Researcher: The target is a cutinase from Dikarya, and the starting design is a 66-residue minibinder.

Target sequence: MLSQIITFLALTGVATAAPNPRATKCTSYTIINTRGTGEIQGPSAGFRTMNSQITSQLPGGKIYNTVYPAGYDQNSASGTQDIIREVKSVLASNPSECFILEGYSQGAAATVNALSQLTGSAGDAVKGVFLIGDPLHRSGLACNVDNNGGTTTRNVNGLEVLAGGSVPQNWISRTLDVCIFGDGVCDTTHGYGINAQHLMYPNDAATQKLGTTFVVKQLSG

Starting design: MELTKEQEERLKKLLMKSPDFKNTMEYLEKQMKLAEERGESVDELRLQYDYHIENFREYLKKKVSQ

Predicted structure:
């Protein structure tokens, strides 16, 4: 009994000497969701189910709905600035707040374009980025997954990839860029434009589960 | 801004040739029909439907007024 306890604790202690994720669990967090083209000002349908699941599992959550036109001109610049403003404004009141950024379609473009401007403590506070139907989806990035977490859309480009930015290198490890195979906005190899696949995300159980799992992990460690 | 008669005709043609907008409207119509069949409210979907129309019209008005 005593020798087994000593041996087990010594081996377990050495084997589990990896850094304790003490800074990985957020006690207060804001989900900033940025809606797609034409969605009414408010929460995006793309994240309704997963955000309900996240906030029921993790206390201390708040949801902020990015304020911007979501217009058919595809000009998301004011959405990008509202994301940055919200992160900085909340951090001014609570420096330990954690953030999740969520973006659907045009909202994904707005979110991607915010990432390079979120530096220092503002950047460190954003624990995860979850994108669906991203027109800035760039072929070959490690954050690219299909709705099952697989690789069928790893090496495809979105509609705006030649004219816009992309997920910066230092953001890839904390981002999922989810593209349903044949979604013509994020996968121009297998589809074109706003098609059935692009509109599936709100009601796709696989996407919602993937998002819930990812965000809970990013906020918990 | 009020559109001329010619601008109105261009707007109608652009609406008929906008597959992304058409596909979005057909999707929302399908969702409203499914909600009715389940006995669920369509009020939120109707608001989203009307907002998409207004948002797209404002975009097209800018294009035809050039």
């Amino acid at each position: 009994m005593l020798s087994q306890i000593i041996t087990f604790l010594a081996l377990t202690g050495v084997a589990t000497a990896a850094p304790n994720p003490r800074a990985t669990k957020c006690t207060s967090y804001t989900i900033i969701n940025t809606r797609g083209t034409g969605e009414i000002q408010g929460p995006s349908a793309g994240f309704r189910t997963m955000n309900s699941q996240i906030t029921s599992q993790l206390p201390g959550g708040k949801i902020y709905n990015t304020v911007y036109p979501a217009g058919y001109d595809q000009n998301s610049a004011s959405g990008t600035q509202d994301i940055i403003r919200e992160v900085k404004s909340v951090l001014a009141s609570n420096p330990s707040e954690c953030f999740i950024l969520e973006g659907y379609s045009q909202g994904a473009a707005a979110t991607v374009n915010a990432l390079s401007q979120l530096t220092g403590s503002a950047g460190d506070a954003v624990k995860g980025v979850f994108l669906i139907g991203d027109p800035l989806h760039r072929s070959g990035l490690a954050c690219n997954v299909d709705n099952n977490g697989g690789t069928t859309t790893r090496n495809v480009n979105g509609l705006e990839v030649l004219a816009g930015g992309s997920v910066p290198q230092n953001w890839i490890s904390r981002t999922l860029d989810v593209c349903i195979f044949g979604d013509g906005v994020c996968d121009t190899t297998h589809g074109y434009g706003i098609n059935a696949q692009h509109l599936m995300y709100p009601n796709d159980a696989a996407t919602q589960k993937l998002g819930t799992t990812f965000v809970v992990k990013q906020l918990s460690g | 801004m009020e559109l001329t008669k010619e601008q109105e005709e261009r707007l109608k043609k652009l609406l008929m040739k906008s597959p992304d907008f058409k596909n979005t409207m057909e999707y929302l119509e399908k969702q409203m029909k499914l909600a009715e069949e389940r006995g669920e409210s369509v009020d939120e979907l109707r608001l989203q439907y009307d907002y998409h129309i207004e948002n797209f019209r404002e975009y097209l008005k800018k294009k035809v007024s050039q």

How does the binder sit on the target?

Modeller: All structures and binding effects here are computed, not measured. The binder lays its second and third helices against a surface made mostly of loops. On helix 2, D20 and N23 hydrogen-bond to the backbone of target I194, F21 rests against target Y72, and Y27 reaches target L199 and N203.

On helix 3, Y51 covers target G38, E39 and I40, while H52 hydrogen-bonds to target Y72 and the G38 backbone. Binder N55, F56 and Y59 gather around target Y72, with N55 also bonding to the backbone of target A70. Each step is compared with the parent, meaning the best design so far.

Researcher: Is Y51V+H52N bad news for binding?

Modeller: Yes, it is predicted to bind worse. In the parent, these helix 3 neighbours cover the target's G38 to I40 loop and hydrogen-bond to its G38 and Y72. With both rings replaced, the binder has no reliable placement, so its new contacts are unknown. The smaller side chains may fall short of the loop, but this step cannot divide the blame between them.

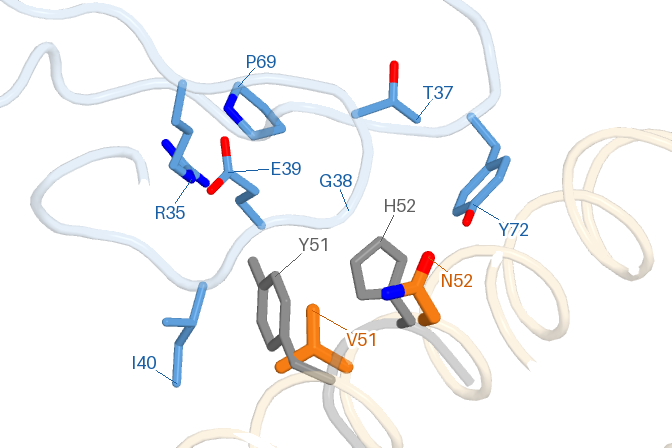
Y51V+H52N laid onto the parent's pose near target G38, E39, I40 and Y72, with old side chains gray, new ones orange and target residues blue. Dashes in these pictures mark polar contacts in a single prediction; the text counts only contacts that most of the models share.

Researcher: Does the T24I variant lose or gain affinity relative to the parent?

Modeller: It gains predicted affinity. The threonine on helix 2 only grazes target I194 and L199, whereas isoleucine settles against target Y72 and I194. Exchanging a hydroxyl for a larger hydrocarbon group probably fills the space between those side chains better. T24I is carried forward.

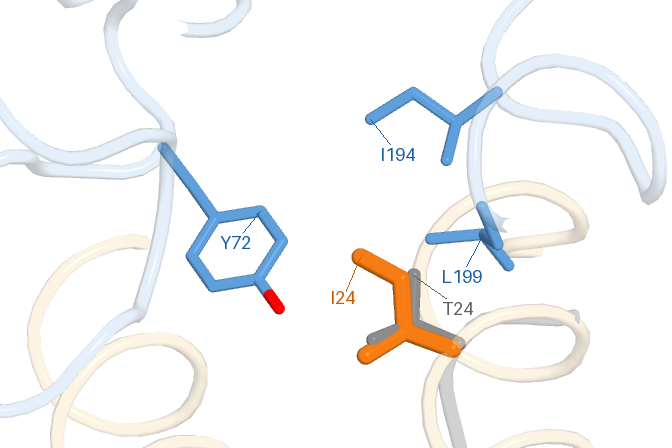
T24I beside target Y72, I194 and L199.

Researcher: Is Y51I likely to strengthen binding?

Modeller: No, it is expected to weaken it greatly. The tyrosine lies across target G38, E39 and I40, and with isoleucine no dependable bound arrangement emerges. A flat ring may suit that loop better than a side chain that branches close to the backbone.

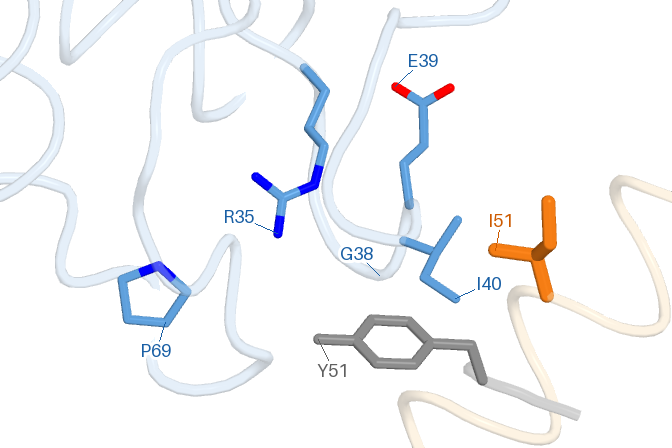
Y51I beside target G38, E39 and I40.

Researcher: Does Q48A compromise binding relative to the parent?

Modeller: Yes, severely, according to the prediction. In the parent, binder Q48 on helix 3 leans on target I40 and hydrogen-bonds to its backbone. Alanine has neither the reach nor the amide for that, which may be why the variant cannot be placed with confidence.

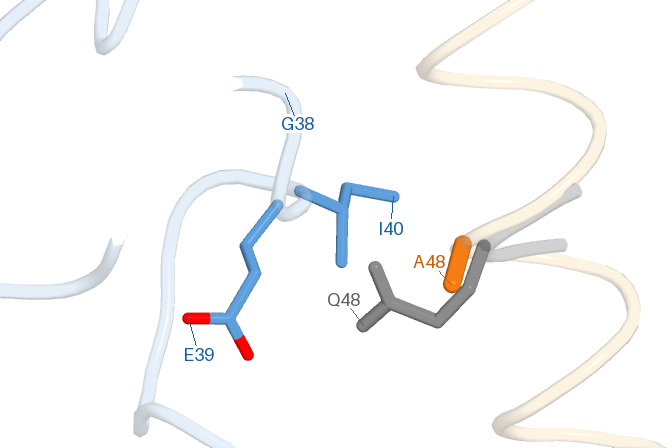
Q48A laid onto the parent's pose, with target G38, E39 and I40.

Researcher: What's the effect of D20F on binding?

Modeller: Negative, and by a large predicted margin. The aspartate on helix 2 sits against target I194 and bonds to its backbone, while the phenylalanine variant has no trustworthy pose. Either the missing bond or the added bulk could be responsible, and this step alone does not separate them.

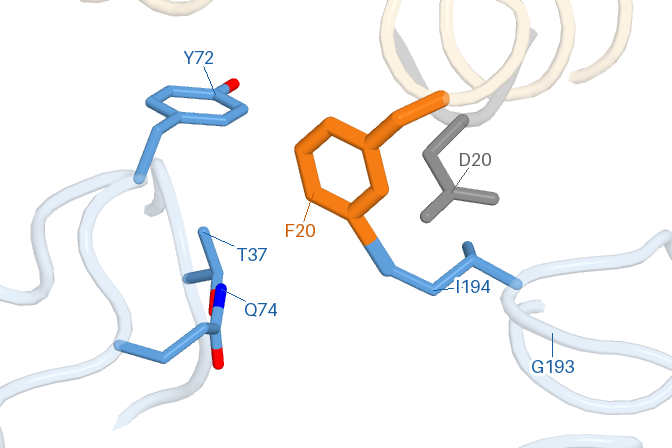
D20F near target Y72, G193 and I194.

Researcher: Would the I24L variant be preferred over the parent for engaging the target?

Modeller: No, the parent is predicted to bind far better. Its isoleucine touches target Y72 and I194, but leucine leaves the binder's position uncertain. The two are isomers with similar hydrophobicity, so the result suggests that this site is sensitive to where the side chain branches.

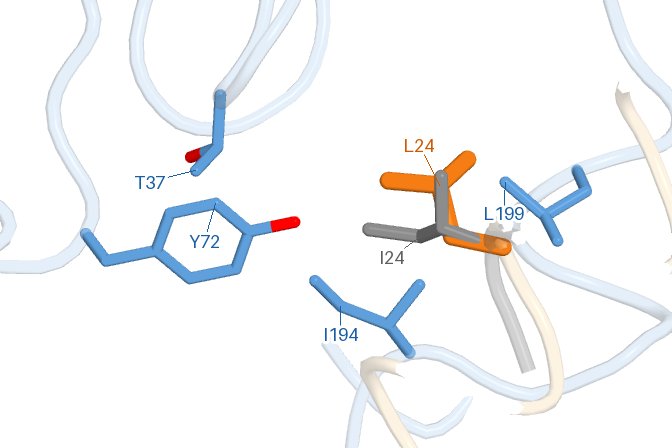
I24L among target T37, Y72, I194 and L199.

Researcher: Is N23H+Q48F bad news for binding?

Modeller: Yes, the modelled loss is large. Binder N23 and Q48 hydrogen-bond to the target backbone at I194 and I40 respectively, tying each helix to a different loop. Replacing both amides with rings leaves no convincing complex. Both attachments may suffer, though the share of each substitution is unknown.

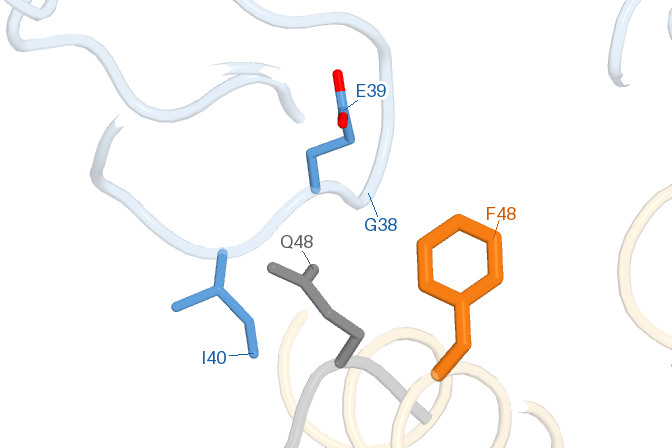
The Q48F substitution beside target G38, E39 and I40.

Researcher: Does N23F on its own lose or gain affinity?

Modeller: It loses a great deal of predicted affinity. Phenylalanine has no polar group to take over asparagine's bond to the backbone of target I194, and the variant's pose is too uncertain to read contacts from. I infer that extra hydrophobic surface is no replacement for that bond.

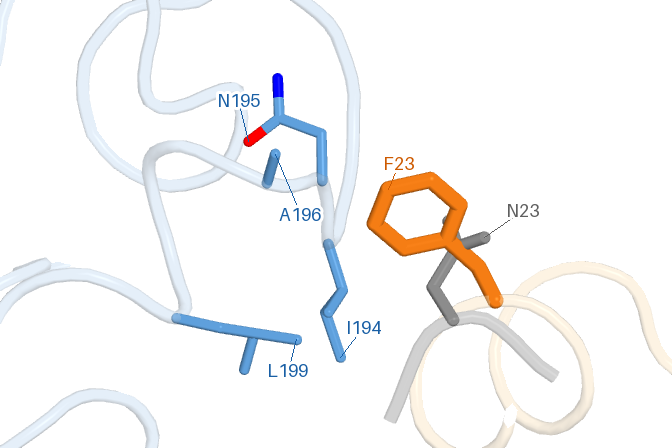
N23F near target I194, N195, A196 and L199.

Researcher: Is Y51H likely to strengthen binding?

Modeller: Yes, the prediction favors it. Tyrosine spans target G38, E39 and I40, while histidine keeps only the contact with I40, so the contacts alone don't explain the gain. Unlike isoleucine, histidine preserves a flat ring, and its smaller size may fit the loop more comfortably. Y51H joins T24I in the parent.

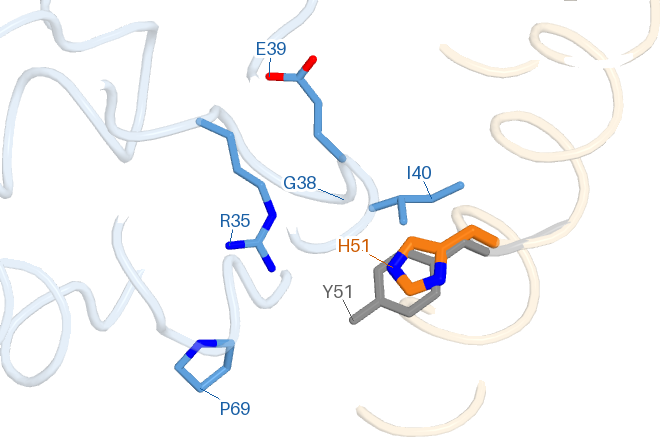
Y51H beside target G38, E39 and I40.

Researcher: Does Y27I compromise binding relative to that parent?

Modeller: Yes, computed binding falls sharply. In the parent, this helix 2 tyrosine lies against target L199 and hydrogen-bonds both to that residue's backbone and to target N203. The isoleucine variant finds no secure placement. It remains hydrophobic at this position, so the ring's reach and its hydroxyl are probably what is missed.

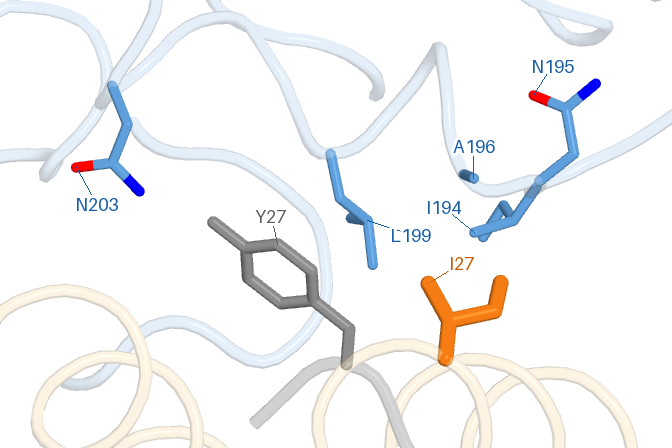
Y27I near target A196, L199 and N203.

Researcher: What does N23D do to binding?

Modeller: Negative, strongly so in the prediction. The parent's asparagine bonds to the backbone of target I194, and with aspartate the complex is unresolved. The shapes are nearly identical, but aspartate is charged and lacks the amide hydrogen donor. Together with N23F, this suggests a need for a neutral side chain that can donate a hydrogen bond.

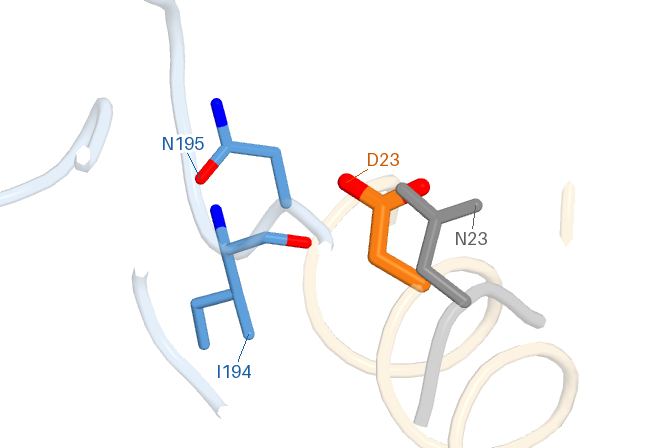
N23D beside target I194 and N195.

Researcher: Would the E44D variant be preferred over the parent?

Modeller: No, neither is predicted to bind better. Binder E44 on helix 3 forms a salt bridge with target R48, whereas the shorter aspartate makes no lasting contact. Binder Q48 also loses its bond to the backbone of target I40. Both interactions therefore look dispensable here, hinting that Q48A costs more than just a hydrogen bond. The parent keeps E44.

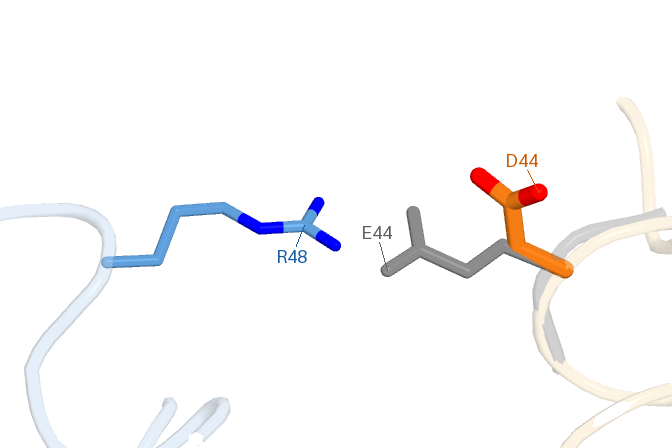
E44D with target R48.

Researcher: Is N55S bad news for binding?

Modeller: No, it's good news for predicted binding. On helix 3, both the parent's asparagine and the new serine rest against target Y72, so no added contact accounts for it. A smaller side chain may simply sit more easily beside that ring. N55S is carried forward.

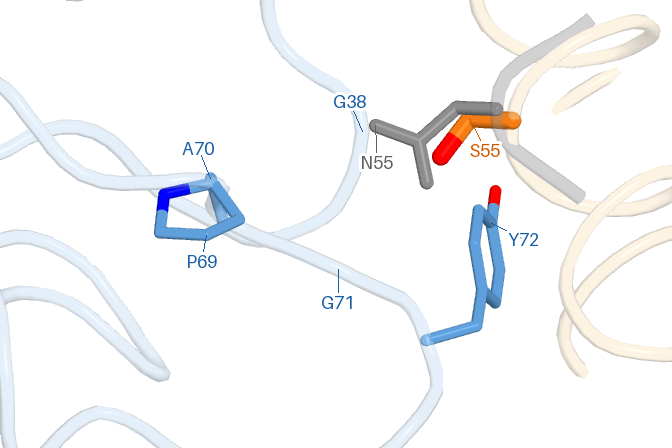
N55S beside target A70, G71 and Y72.

Researcher: Does the H51D variant lose or gain affinity?

Modeller: It is predicted to lose heavily. Aspartate still touches target I40, as histidine does, but the binder shifts. Binder I24 leaves target Y72 and I194 for L199, and binder D20 loses its bond to the I194 backbone. New contacts from binder Y27 to target A196 and binder Q48 to target A45 apparently fail to compensate. A negative charge near target E39 may be unwelcome, as may the loss of the ring.

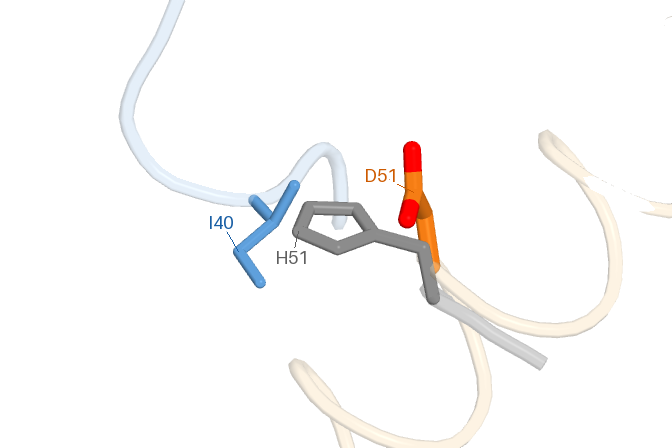
H51D beside target I40, with the parent laid onto the new pose.

Researcher: Is L11V likely to strengthen binding?

Modeller: Yes, it is expected to. This position is on helix 1, and neither leucine nor valine makes sustained contact with the target, so the interface offers no explanation. An effect on how the binder's own helices pack is possible. L11V enters the parent.

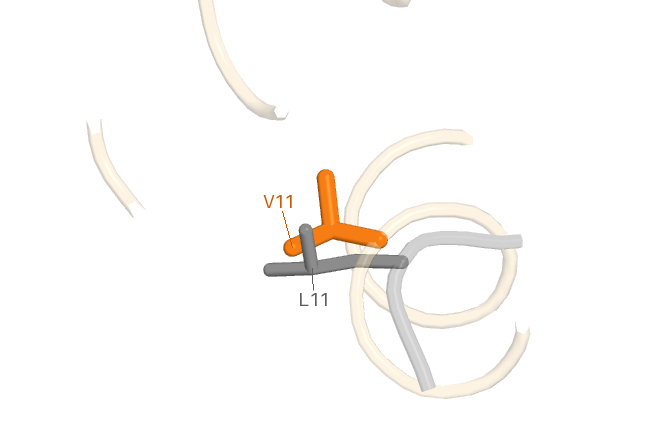
L11V, with no target residue close enough to be drawn.

Researcher: Does L15M+M16E compromise binding relative to the parent?

Modeller: No, it's a predicted improvement. Both positions are also on helix 1, without persistent target contacts before or after. The benefit is presumably indirect and cannot be assigned to either substitution alone. The pair is carried forward.

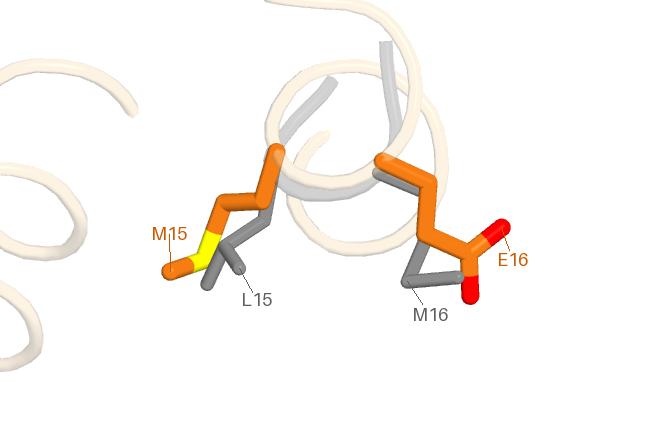
L15M+M16E, with no target residue near enough to show.

Researcher: What's the effect of D20A on binding?

Modeller: Neutral, as modelled. Alanine still touches target I194 but gives up aspartate's bond to its backbone, and binder F21 loses contact with target Y72. Since that bond can go at little cost, bulk becomes the likelier reason for the D20F result. The parent retains D20.

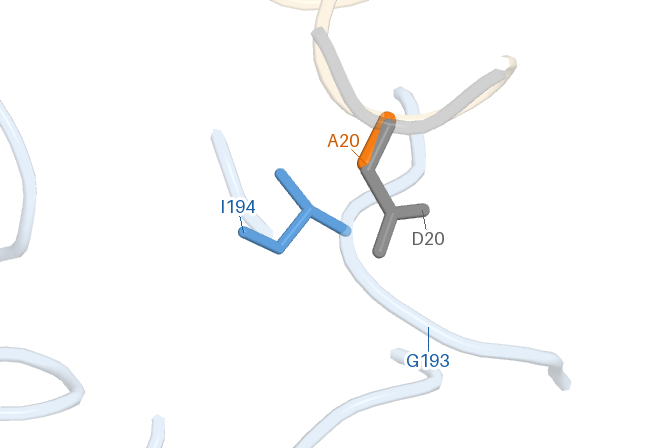
D20A beside target G193 and I194.

Researcher: Would the H52F variant be preferred over the parent for engaging the target?

Modeller: No, the parent is computed to bind better. Histidine hydrogen-bonds to target Y72 and the G38 backbone. Phenylalanine lies against both residues and has a backbone-mediated hydrogen bond with Y72, but the bond to G38 is gone. Binder F21, I24 and S55 also lose their contact with target Y72, suggesting that the larger, nonpolar ring disturbs the whole cluster. H52 stays.

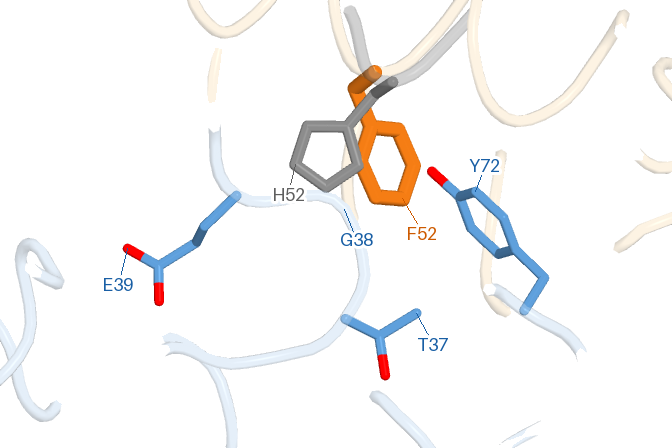
H52F among target T37, G38, E39 and Y72.

Researcher: Which design comes out best overall?

Modeller: The one carrying L11V+L15M+M16E+T24I+Y51H+N55S. It is predicted to bind far better than the starting design, and its interface is modelled with confidence.

Its sequence is: MELTKEQEERVKKLMEKSPDFKNIMEYLEKQMKLAEERGESVDELRLQYDHHIESFREYLKKKVSQ

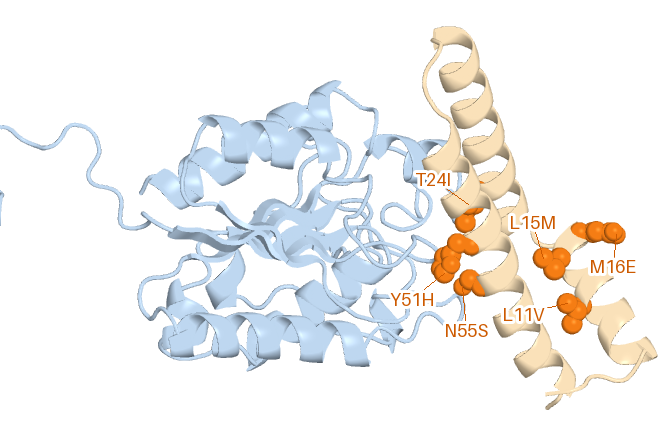
The whole final complex, with the target pale blue, the binder pale orange and the side chains that differ from the start as orange spheres.

Researcher: What does this target want from a binder?

Modeller: The predictions favor a binder that surrounds target Y72 while holding the loops around target I40 and I194. Binder F21, I24, H52, S55, F56 and Y59 form the group around Y72. Within it, they favor isoleucine at 24, bridging to target I194, a hydrogen-bonding histidine at 52 and a small serine at 55.

Elsewhere on the binder, they favor a neutral amide at 23, tyrosine at 27 for target L199 and N203, and glutamine at 48 with a compact histidine ring at 51 against target I40. Position 20 accepts aspartate or alanine, and the salt bridge from 44 appears optional. The helix 1 substitutions are favored too, despite making no steady contact.

They argue against phenylalanine at binder positions 20, 23 and 52, aspartate at 23 or 51, isoleucine in place of the rings at 27 or 51, and trimming 48 to alanine. Even near-identical replacements such as I24L and N23D carry large predicted costs, so exact shape and hydrogen-bonding ability appear to matter more here than general resemblance.